# Shaping a nanobody loop around an aspartate and a hydrophobic pocket

An aspartate on a helix is the landmark of this binding site, standing beside a hydrophobic pocket and an exposed stretch of loop backbone. It belongs to the target, a toxin co-regulated pilus biosynthesis protein Q C-terminal domain-containing protein from Burkholderiaceae. The binder is a nanobody of 119 residues. All structures, and all gains or losses in binding, are computed rather than measured.

Target sequence, possibly a single domain: MATRVTSHKTDAPDPQSSADTAVSFALVGGQSLETQLSGWAKQAGWAITWNTPDDWVVPHDYAYGTDFQSAVEKVFTQMAEDGADVRADIWKGNHSVVVDKAGVME

Starting nanobody: EVQLVESGGGLVQPGGSLTLSCAASGSLSSFDETAWYRQAPGKKRELVAGITSDGSTTYMDSVKGRFTISRDNAKNSVYLQMNSLRAEDTAVYYCAAIRPRTYFYKAYWGQGTLVTVSS

Computed backbone of the complex, before any changes:
Amino acid sequence: MATRVTSHKTDAPDPQSSADTAVSFALVGGQSLETQLSGWAKQAGWAITWNTPDDWVVPHDYAYGTDFQSAVEKVFTQMAEDGADVRADIWKGNHSVVVDKAGVME
Amino acid sequence: EVQLVESGGGLVQPGGSLTLSCAASGSLSSFDETAWYRQAPGKKRELVAGITSDGSTTYMDSVKGRFTISRDNAKNSVYLQMNSLRAEDTAVYYCAAIRPRTYFYKAYWGQGTLVTVSS
Repeated sequence: MATRVTSHKTDAPDPQSSADTAVSFALVGGQSLETQLSGWAKQAGWAITWNTPDDWVVPHDYAYGTDFQSAVEKVFTQMAEDGADVRADIWKGNHSVVVDKAGVME
Repeated sequence: EVQLVESGGGLVQPGGSLTLSCAASGSLSSFDETAWYRQAPGKKRELVAGITSDGSTTYMDSVKGRFTISRDNAKNSVYLQMNSLRAEDTAVYYCAAIRPRTYFYKAYWGQGTLVTVSS
């Protein structure tokens, strides 16, 4: 099962947040991906649940913009291009991201 | 899966030498690359030296000529010979077995061994 990104859509337009942090989401080369994504979530007021034992090293500094959801989607799209055995479910209504090992459905 | 165990770290004076060892409990031959990384307090983890399965080596600029990475397939081990040590080499050193990809490298890490260079 290849890596995939699933956004659980209900609305085309995003609800207005009371305040977005004006913070650019970036990954720093040489550090853990999980650790950095967890830091992104804290900054954005989202929760991230990392349910896989796997982790990756970010080899270079990368920039992903200022919108948390778009930034996470780009990261997991890149992981899918790498063939990583993970998936991310993004829940806009709850501000929650769940990361699982991609697997066989029951 | 591979388990990696580093050893050889310790306290050494400037100008001194240490040899770090990394023993693998699984086969290193299944990995394209092995490497030593280091992380000093307050700094990001950085690549120090790498060696591919065919013996090609890479080094960060600040260690070239002082550090030598080597691999012993018979002992399933990787070594880092560190000579002419300096205070700025103080860090926790990690052995890694690595599968490069386009964007993110899948990595297996050891627990680290501390090298302190102090007069």

Numbering runs sequentially along each chain, without an antibody scheme, and every swap is in the binder.

The starting interface centres on the binder's CDR3 loop. The backbones of Thr102, Tyr103 and Phe104 hydrogen-bond to the target's aspartate, Asp82, while the Phe104 ring sits in a pocket lined by target Leu27, Leu33, Trp56, Val58, Tyr62, Val75 and Met79. Binder Tyr105 pairs its backbone with that of target Val57, and binder Lys106 forms a salt bridge with target Asp54.

## 1. Positions 104 and 105

The first round combines p.Phe104Tyr with p.Tyr105Met, and predicted binding is weaker. One swap adds a hydroxyl to the pocket ring, and the other removes the ring resting on target Pro59. The variant cannot be placed reliably on the target, so its contacts offer no explanation. The starting design stays.

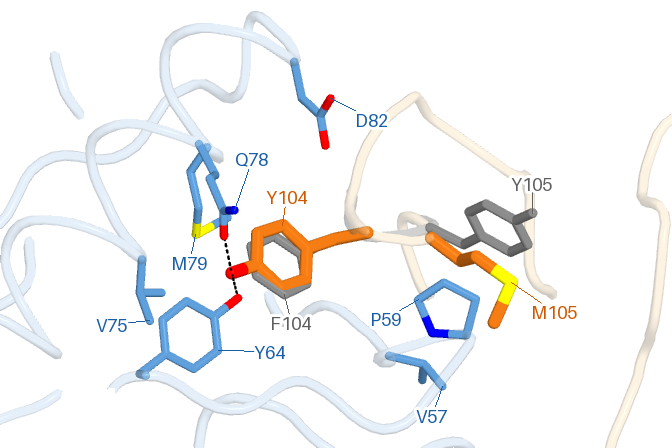
The swaps p.Phe104Tyr and p.Tyr105Met, with old side chains in gray, new ones in orange and target residues, including Val57, Pro59 and Met79, in blue. Here and below, any dashes link polar atoms that lie close in one sampled model; the text counts only contacts that most of the models share.

## 2. Positions 103, 104 and 105

Together, p.Tyr103Arg, p.Phe104Met and p.Tyr105Leu are predicted to be damaging and are dropped. The original rings lie against the target's helix, pocket and Pro59, respectively. Replacing them all with flexible chains may cost shape complementarity, although no dependable model of the complex emerges.

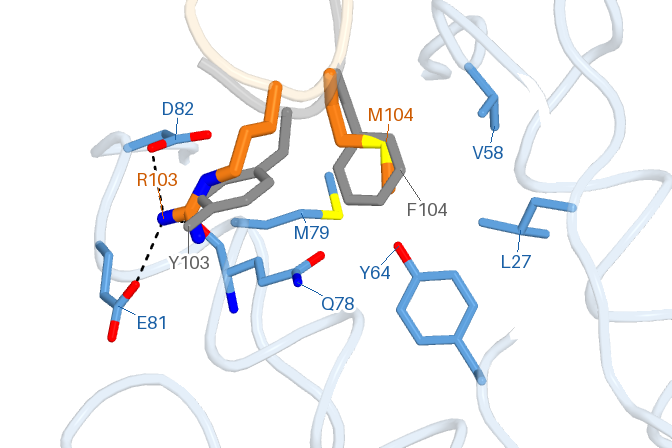
The swaps p.Phe104Met and p.Tyr103Arg with target Val58, Met79, Glu81 and Asp82.

## 3. Positions 103 and 104

With p.Tyr103Met and p.Phe104Trp, computed binding goes down. Methionine lacks the hydroxyl with which Tyr103 can bond to target Glu81, and tryptophan needs more room in the pocket. The new placement is too uncertain to show whether either matters, and neither swap is kept.

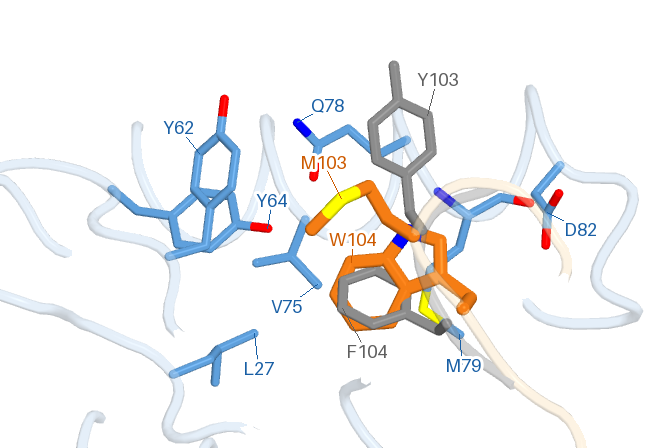
The swaps p.Phe104Trp and p.Tyr103Met with target Leu27, Tyr62, Met79 and Asp82.

## 4. Positions 101, 104 and 107

The predicted effect of p.Arg101Thr, p.Phe104Ile and p.Ala107Ser is negative. Beforehand, Arg101 leans on target Asp82, Phe104 fills the pocket, and Ala107 only grazes target Asp55 and Val57. No trustworthy arrangement is found afterwards, leaving the cause open. The starting design remains the best design so far.

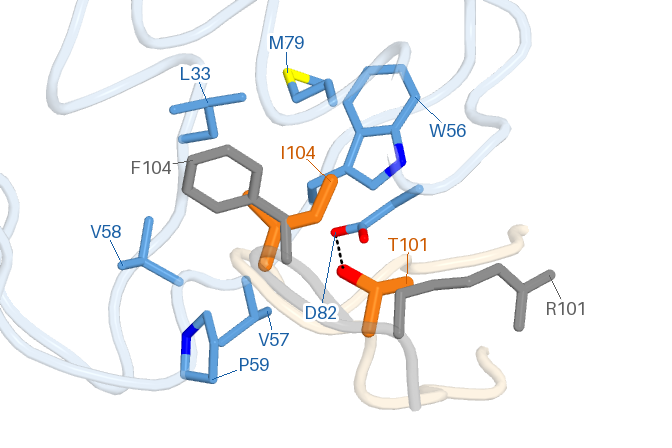
The swaps p.Phe104Ile and p.Arg101Thr with target Trp56, Val58, Met79 and Asp82.

## 5. Positions 103 and 107

The pair p.Tyr103His and p.Ala107Ile is predicted to be advantageous and is carried forward. Like the tyrosine, His103 lies against target Gln78, Glu81 and Asp82, but its side chain bonds to Asp82. Ile107 covers target Asp55, Trp56 and Val57 and pairs its backbone with Asp55, which also gains a hydrogen bond from binder Trp109.

These additions plausibly outweigh the lost contacts with target Tyr62 and the lost bond from binder Thr102 to target Asp82. Neither swap can take the credit alone.

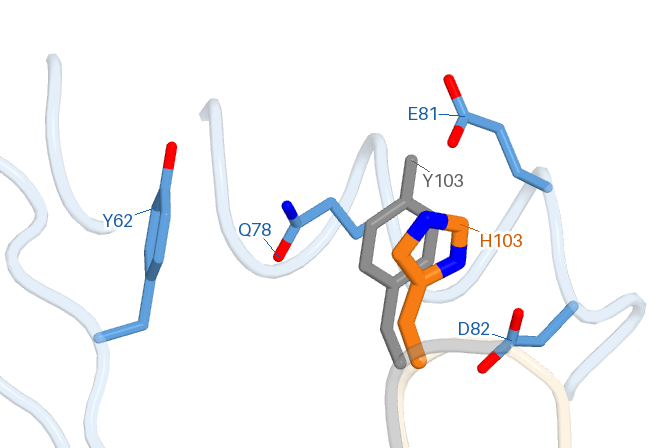
The swap p.Tyr103His with target Tyr62, Gln78, Glu81 and Asp82.

## 6. Positions 34, 102 and 105

After p.Thr34Leu, p.Thr102Arg and p.Tyr105Phe, predicted binding is stronger, and this becomes the best design so far. Leu34, in CDR1, makes no lasting target contact, and Arg102 merely brushes target Asp82, as threonine does. Phe105 preserves the backbone bond to target Val57 and the packing against Pro59. The contacts do not explain the gain, though a positive charge may suit this acidic surface.

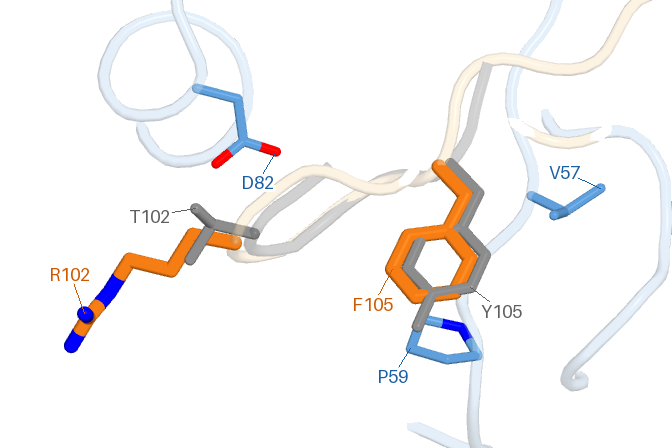
The swaps p.Tyr105Phe and p.Thr102Arg with target Val57, Pro59 and Asp82.

## 7. Positions 103 and 107

This round introduces p.His103Trp and p.Ile107Ala, and computed binding goes down. Trp103 reaches target Tyr62 but lacks histidine's side-chain bond to Asp82. Ala107 gives up the packing along target Asp55 to Val57 and the backbone bond to Asp55, which also loses its bond to binder Trp109. This suggests that position 107 needs some bulk, although the tryptophan may contribute. Both swaps are discarded.

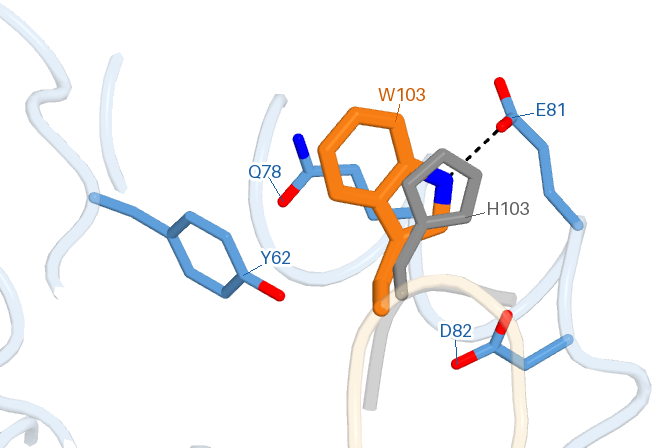
The swap p.His103Trp with target Tyr62, Gln78, Glu81 and Asp82.

## 8. Positions 101 to 104

The set p.Arg101Leu, p.Arg102Asn, p.His103Tyr and p.Phe104Trp is predicted to be tolerated, with little net change. Leu101 meets target Ala84, and the Asn102 backbone bonds to target Asp82. Tyr103 shifts its packing from the helix to target Val58 and Pro59, while Trp104 occupies the pocket. A larger ring can apparently fit in this setting, but the best design so far is unchanged.

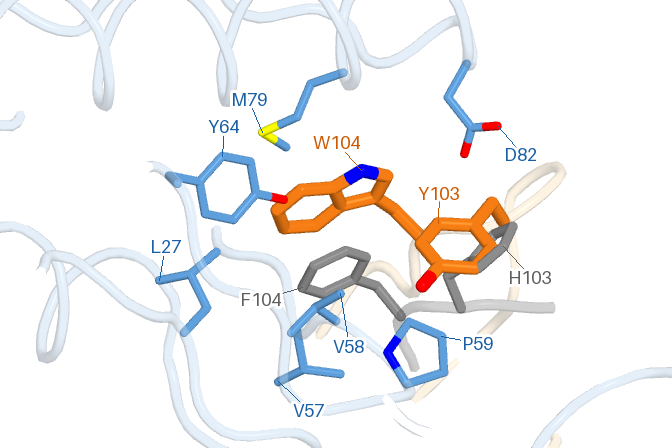
The swaps p.Phe104Trp and p.His103Tyr with target Leu27, Val58, Pro59 and Asp82.

## 9. Positions 103, 105 and 107

For p.His103Tyr, p.Phe105Tyr and p.Ile107Leu, the predicted effect is negative, and none is retained. Tyr105 and Leu107 keep the same partners, while Tyr103 loses the side-chain bond to target Asp82. In the binder framework, Tyr37 leaves target Gly30 and Trp109 stops bonding to target Asp55. Modest loop changes may thus alter how the nanobody's body sits.

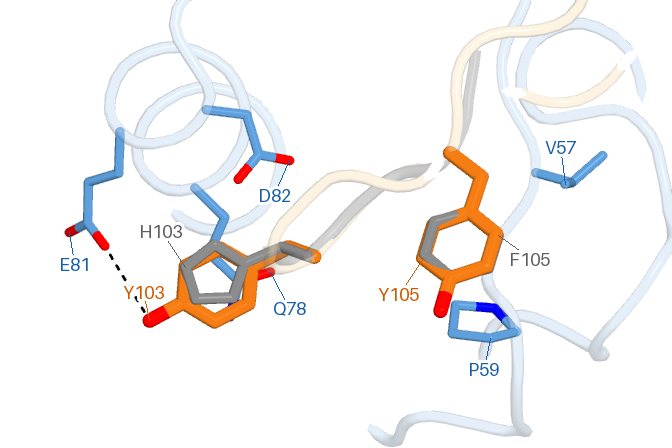
The swaps p.His103Tyr and p.Phe105Tyr with target Val57, Pro59, Glu81 and Asp82.

## 10. Positions 103, 104 and 105

Combining p.His103Ile, p.Phe104Leu and p.Phe105Tyr makes predicted binding much weaker, and the set is dropped. Isoleucine cannot reproduce histidine's side-chain bonds to target Glu81 and Asp82, and leucine offers the pocket less surface. The complex is not modelled with any certainty, so the loss cannot be traced to one swap.

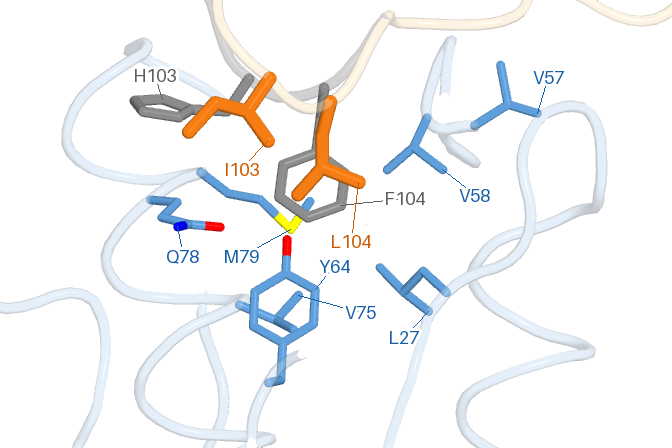
The swaps p.Phe104Leu and p.His103Ile with target Leu27, Val58, Gln78 and Met79.

## 11. Positions 33 and 101

With p.Glu33Ile and p.Arg101Gly, computed binding goes up sharply, and both enter the best design so far. Position 33, in CDR1, has no persistent target contact before or after, and Gly101 retains little of arginine's packing against target Asp82. Direct contacts therefore do not account for the gain. Removing a glutamate may ease repulsion from the acidic site, or glycine may let CDR3 turn with less strain.

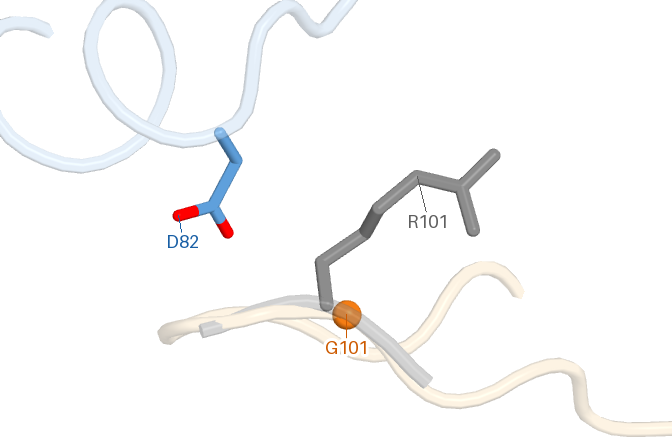
The swap p.Arg101Gly with target Asp82.

## 12. Positions 103, 104, 105 and 107

The swaps p.His103Phe, p.Phe104Trp, p.Phe105Tyr and p.Ile107Arg are predicted to be severely damaging and are not kept. Trp104 touches more of the pocket, and Arg107 gains a salt bridge to target Asp55. However, Phe103 has no side-chain bond to target Asp82, position 107 leaves target Trp56, and binder Tyr37 loses its hydrogen bond to the backbone of target Gly30. The added contacts appear not to compensate for those displaced.

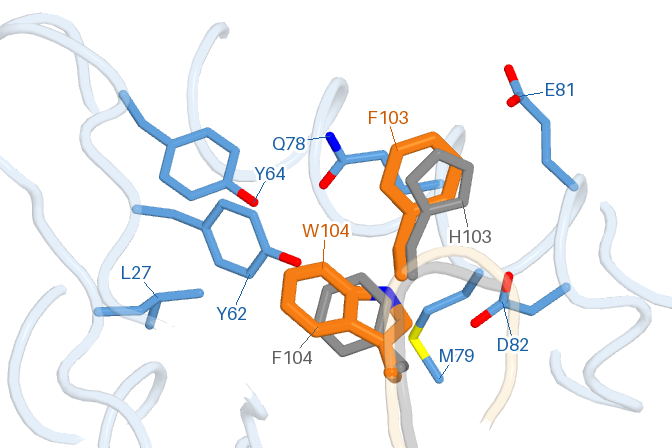
The swaps p.Phe104Trp and p.His103Phe with target Tyr62, Gln78, Glu81 and Asp82.

## 13. Positions 102 and 104

Under p.Arg102Phe and p.Phe104Tyr, predicted binding is weaker, so both are set aside. Position 102 stays at the fringe of the interface but loses its charge. Tyr104 hydrogen-bonds to target Tyr64 and Gln78 while losing touch with Leu33. Those bonds may not repay the cost of burying a hydroxyl, or the missing charge may be responsible.

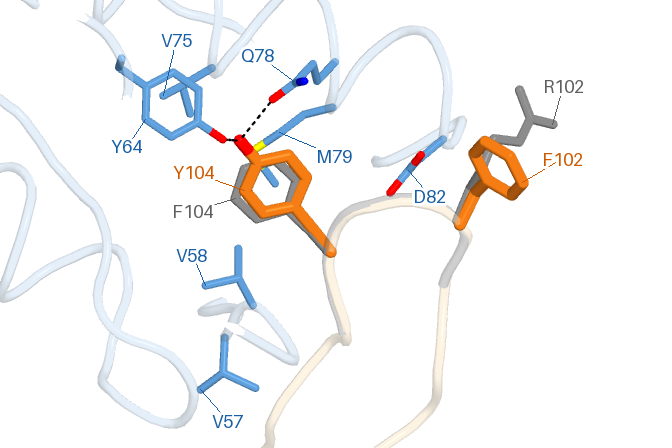
The swaps p.Phe104Tyr and p.Arg102Phe with target Tyr64, Gln78, Met79 and Asp82.

## 14. Positions 98 and 105

The predicted effect of p.Ile98Val with p.Phe105Val is strongly negative. Shortening binder residue 98 ends its faint contact with target Val57. Val105 keeps the backbone pairing and lies against target Val57 but no longer reaches Pro59, and binder Phe104 loses target Leu33. Uncovering the proline is a plausible contributor, since aromatic rings stack well against prolines. Neither swap is adopted.

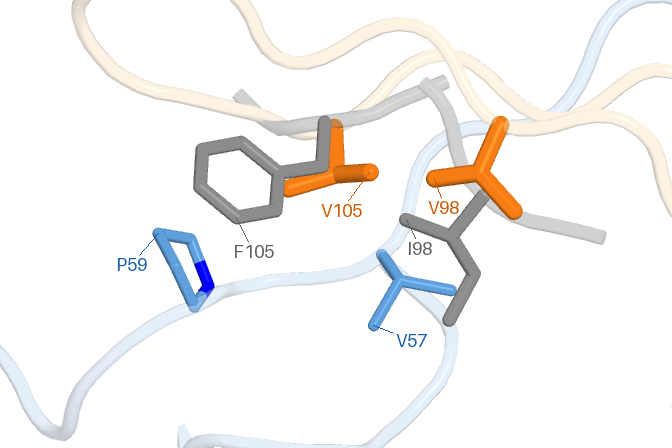
The swaps p.Phe105Val and p.Ile98Val with target Val57 and Pro59.

## 15. Positions 98 and 104

When p.Ile98Met accompanies p.Phe104Pro, computed binding goes down steeply, and the pair is discarded. The nanobody sits differently, with its Met98 just reaching the target's Val98 and its Pro104 making no stable contact. Proline lacks an amide hydrogen to donate to target Asp82 and has little reach into the pocket, which probably undoes both roles of this position.

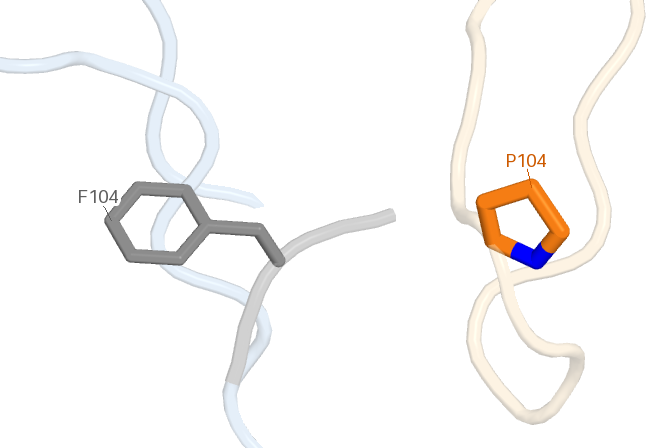
The swap p.Phe104Pro, with the old binder laid onto the new pose and no target residue near enough to draw.

## 16. Positions 105 and 107

Pairing p.Phe105His with p.Ile107Leu leaves predicted binding much weaker, and the best design so far stands. His105 still engages target Val57 and Pro59. Leu107 keeps target Asp55 and Trp56 but loses Val57, against which binder Ile98 now settles. Such small differences hardly explain so large a loss, though a more polar ring and altered branching may both fit this nonpolar patch poorly.

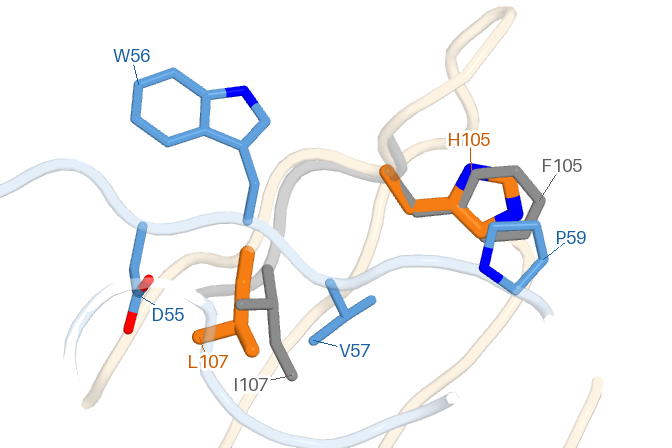
The swaps p.Ile107Leu and p.Phe105His with target Asp55, Trp56, Val57 and Pro59.

## 17. Positions 101 and 104

Together, p.Gly101Ala and p.Phe104Leu are predicted to be tolerated, leaving computed binding about level. Ala101 rests against target Asp82. Leu104 loses target Leu27, Val75 and Gln78 but keeps Leu33, Trp56, Val58, Met79 and the backbone bond to Asp82. The pocket therefore seems not to require an aromatic ring. The pair is not carried forward.

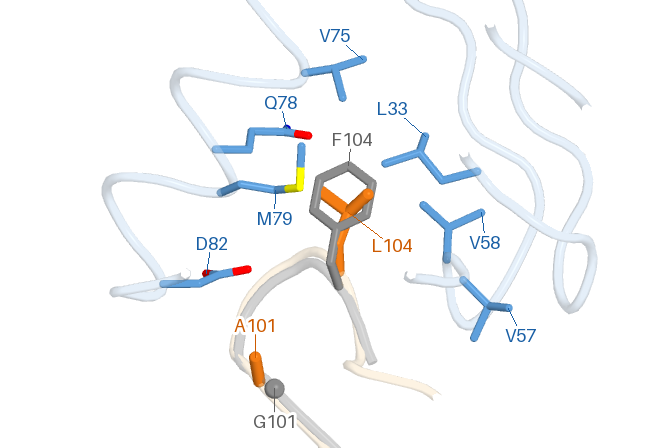
The swaps p.Phe104Leu and p.Gly101Ala with target Leu33, Val58, Met79 and Asp82.

## 18. Positions 28, 98, 100 and 104

The combination of p.Leu28Ile, p.Ile98Met, p.Pro100Lys and p.Phe104Leu is predicted to be advantageous and is kept. Ile28, in CDR1, and Lys100 make no sustained target contact, and Met98 only skims target Val57. Leu104 touches less of the pocket than phenylalanine, nestling against target Trp56, Val58, Gln78 and Met79.

Nearby, the backbone of binder Arg102 bonds to target Asp82, binder His103 moves its side-chain bond from target Asp82 to Glu81, and binder Phe105 adds packing against target Val57. A resettled loop or the added positive charge could explain the gain, but no swap is isolated.

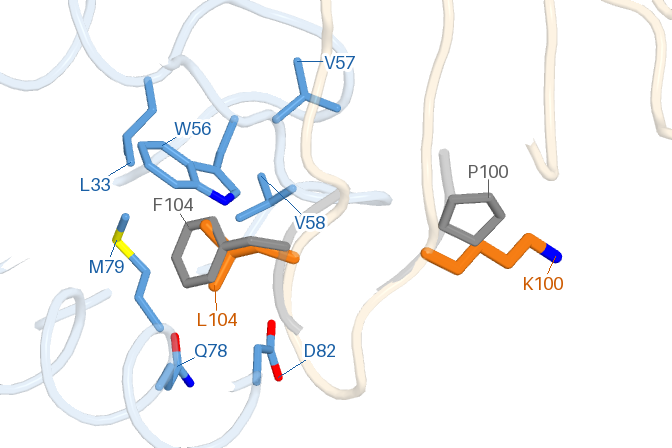
The swaps p.Phe104Leu and p.Pro100Lys with target Trp56, Val58, Gln78 and Met79.

## The resulting design and the target's preferences

The design from round 18 is the best overall, with predicted binding far stronger than at the start and a confidently modelled interface. It carries p.Leu28Ile, p.Glu33Ile, p.Thr34Leu, p.Ile98Met, p.Pro100Lys, p.Arg101Gly, p.Thr102Arg, p.Tyr103His, p.Phe104Leu, p.Tyr105Phe and p.Ala107Ile.

Final nanobody: EVQLVESGGGLVQPGGSLTLSCAASGSISSFDILAWYRQAPGKKRELVAGITSDGSTTYMDSVKGRFTISRDNAKNSVYLQMNSLRAEDTAVYYCAAMRKGRHLFKIYWGQGTLVTVSS

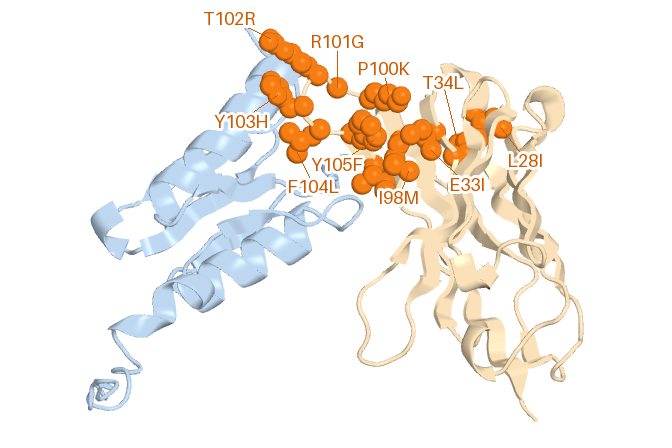
The whole final complex, with the target in pale blue, the binder in pale orange and side chains that differ from the start as orange spheres.

The predictions favor an interface carried by binder residues 102 to 107, whose backbone bonds to target Asp82 at one end and to target Val57 and Asp55 at the other. They favor histidine at 103, able to bond to the helix's acidic residues, and leucine or phenylalanine at 104 for the hydrophobic pocket. Along the target loop, they favor phenylalanine at 105 against target Pro59 and isoleucine at 107 across target Asp55 to Val57. Binder Lys106, never varied, supplies the salt bridge to target Asp54, with framework Tyr37 and Trp109 adding hydrogen bonds nearby.

Away from the closest contacts, the favored designs lose an acid at binder position 33, gain positive charges at 100 and 102, and trade arginine for glycine at 101. The predictions argue against proline or tyrosine at 104, a nonpolar replacement for histidine at 103, a small or more polar residue at 105, and alanine, leucine or arginine at 107. Because the swaps come in groups, each preference is an inference, but together they point to a loop that preserves its backbone hydrogen bonds and presents well-fitting nonpolar side chains at 104, 105 and 107.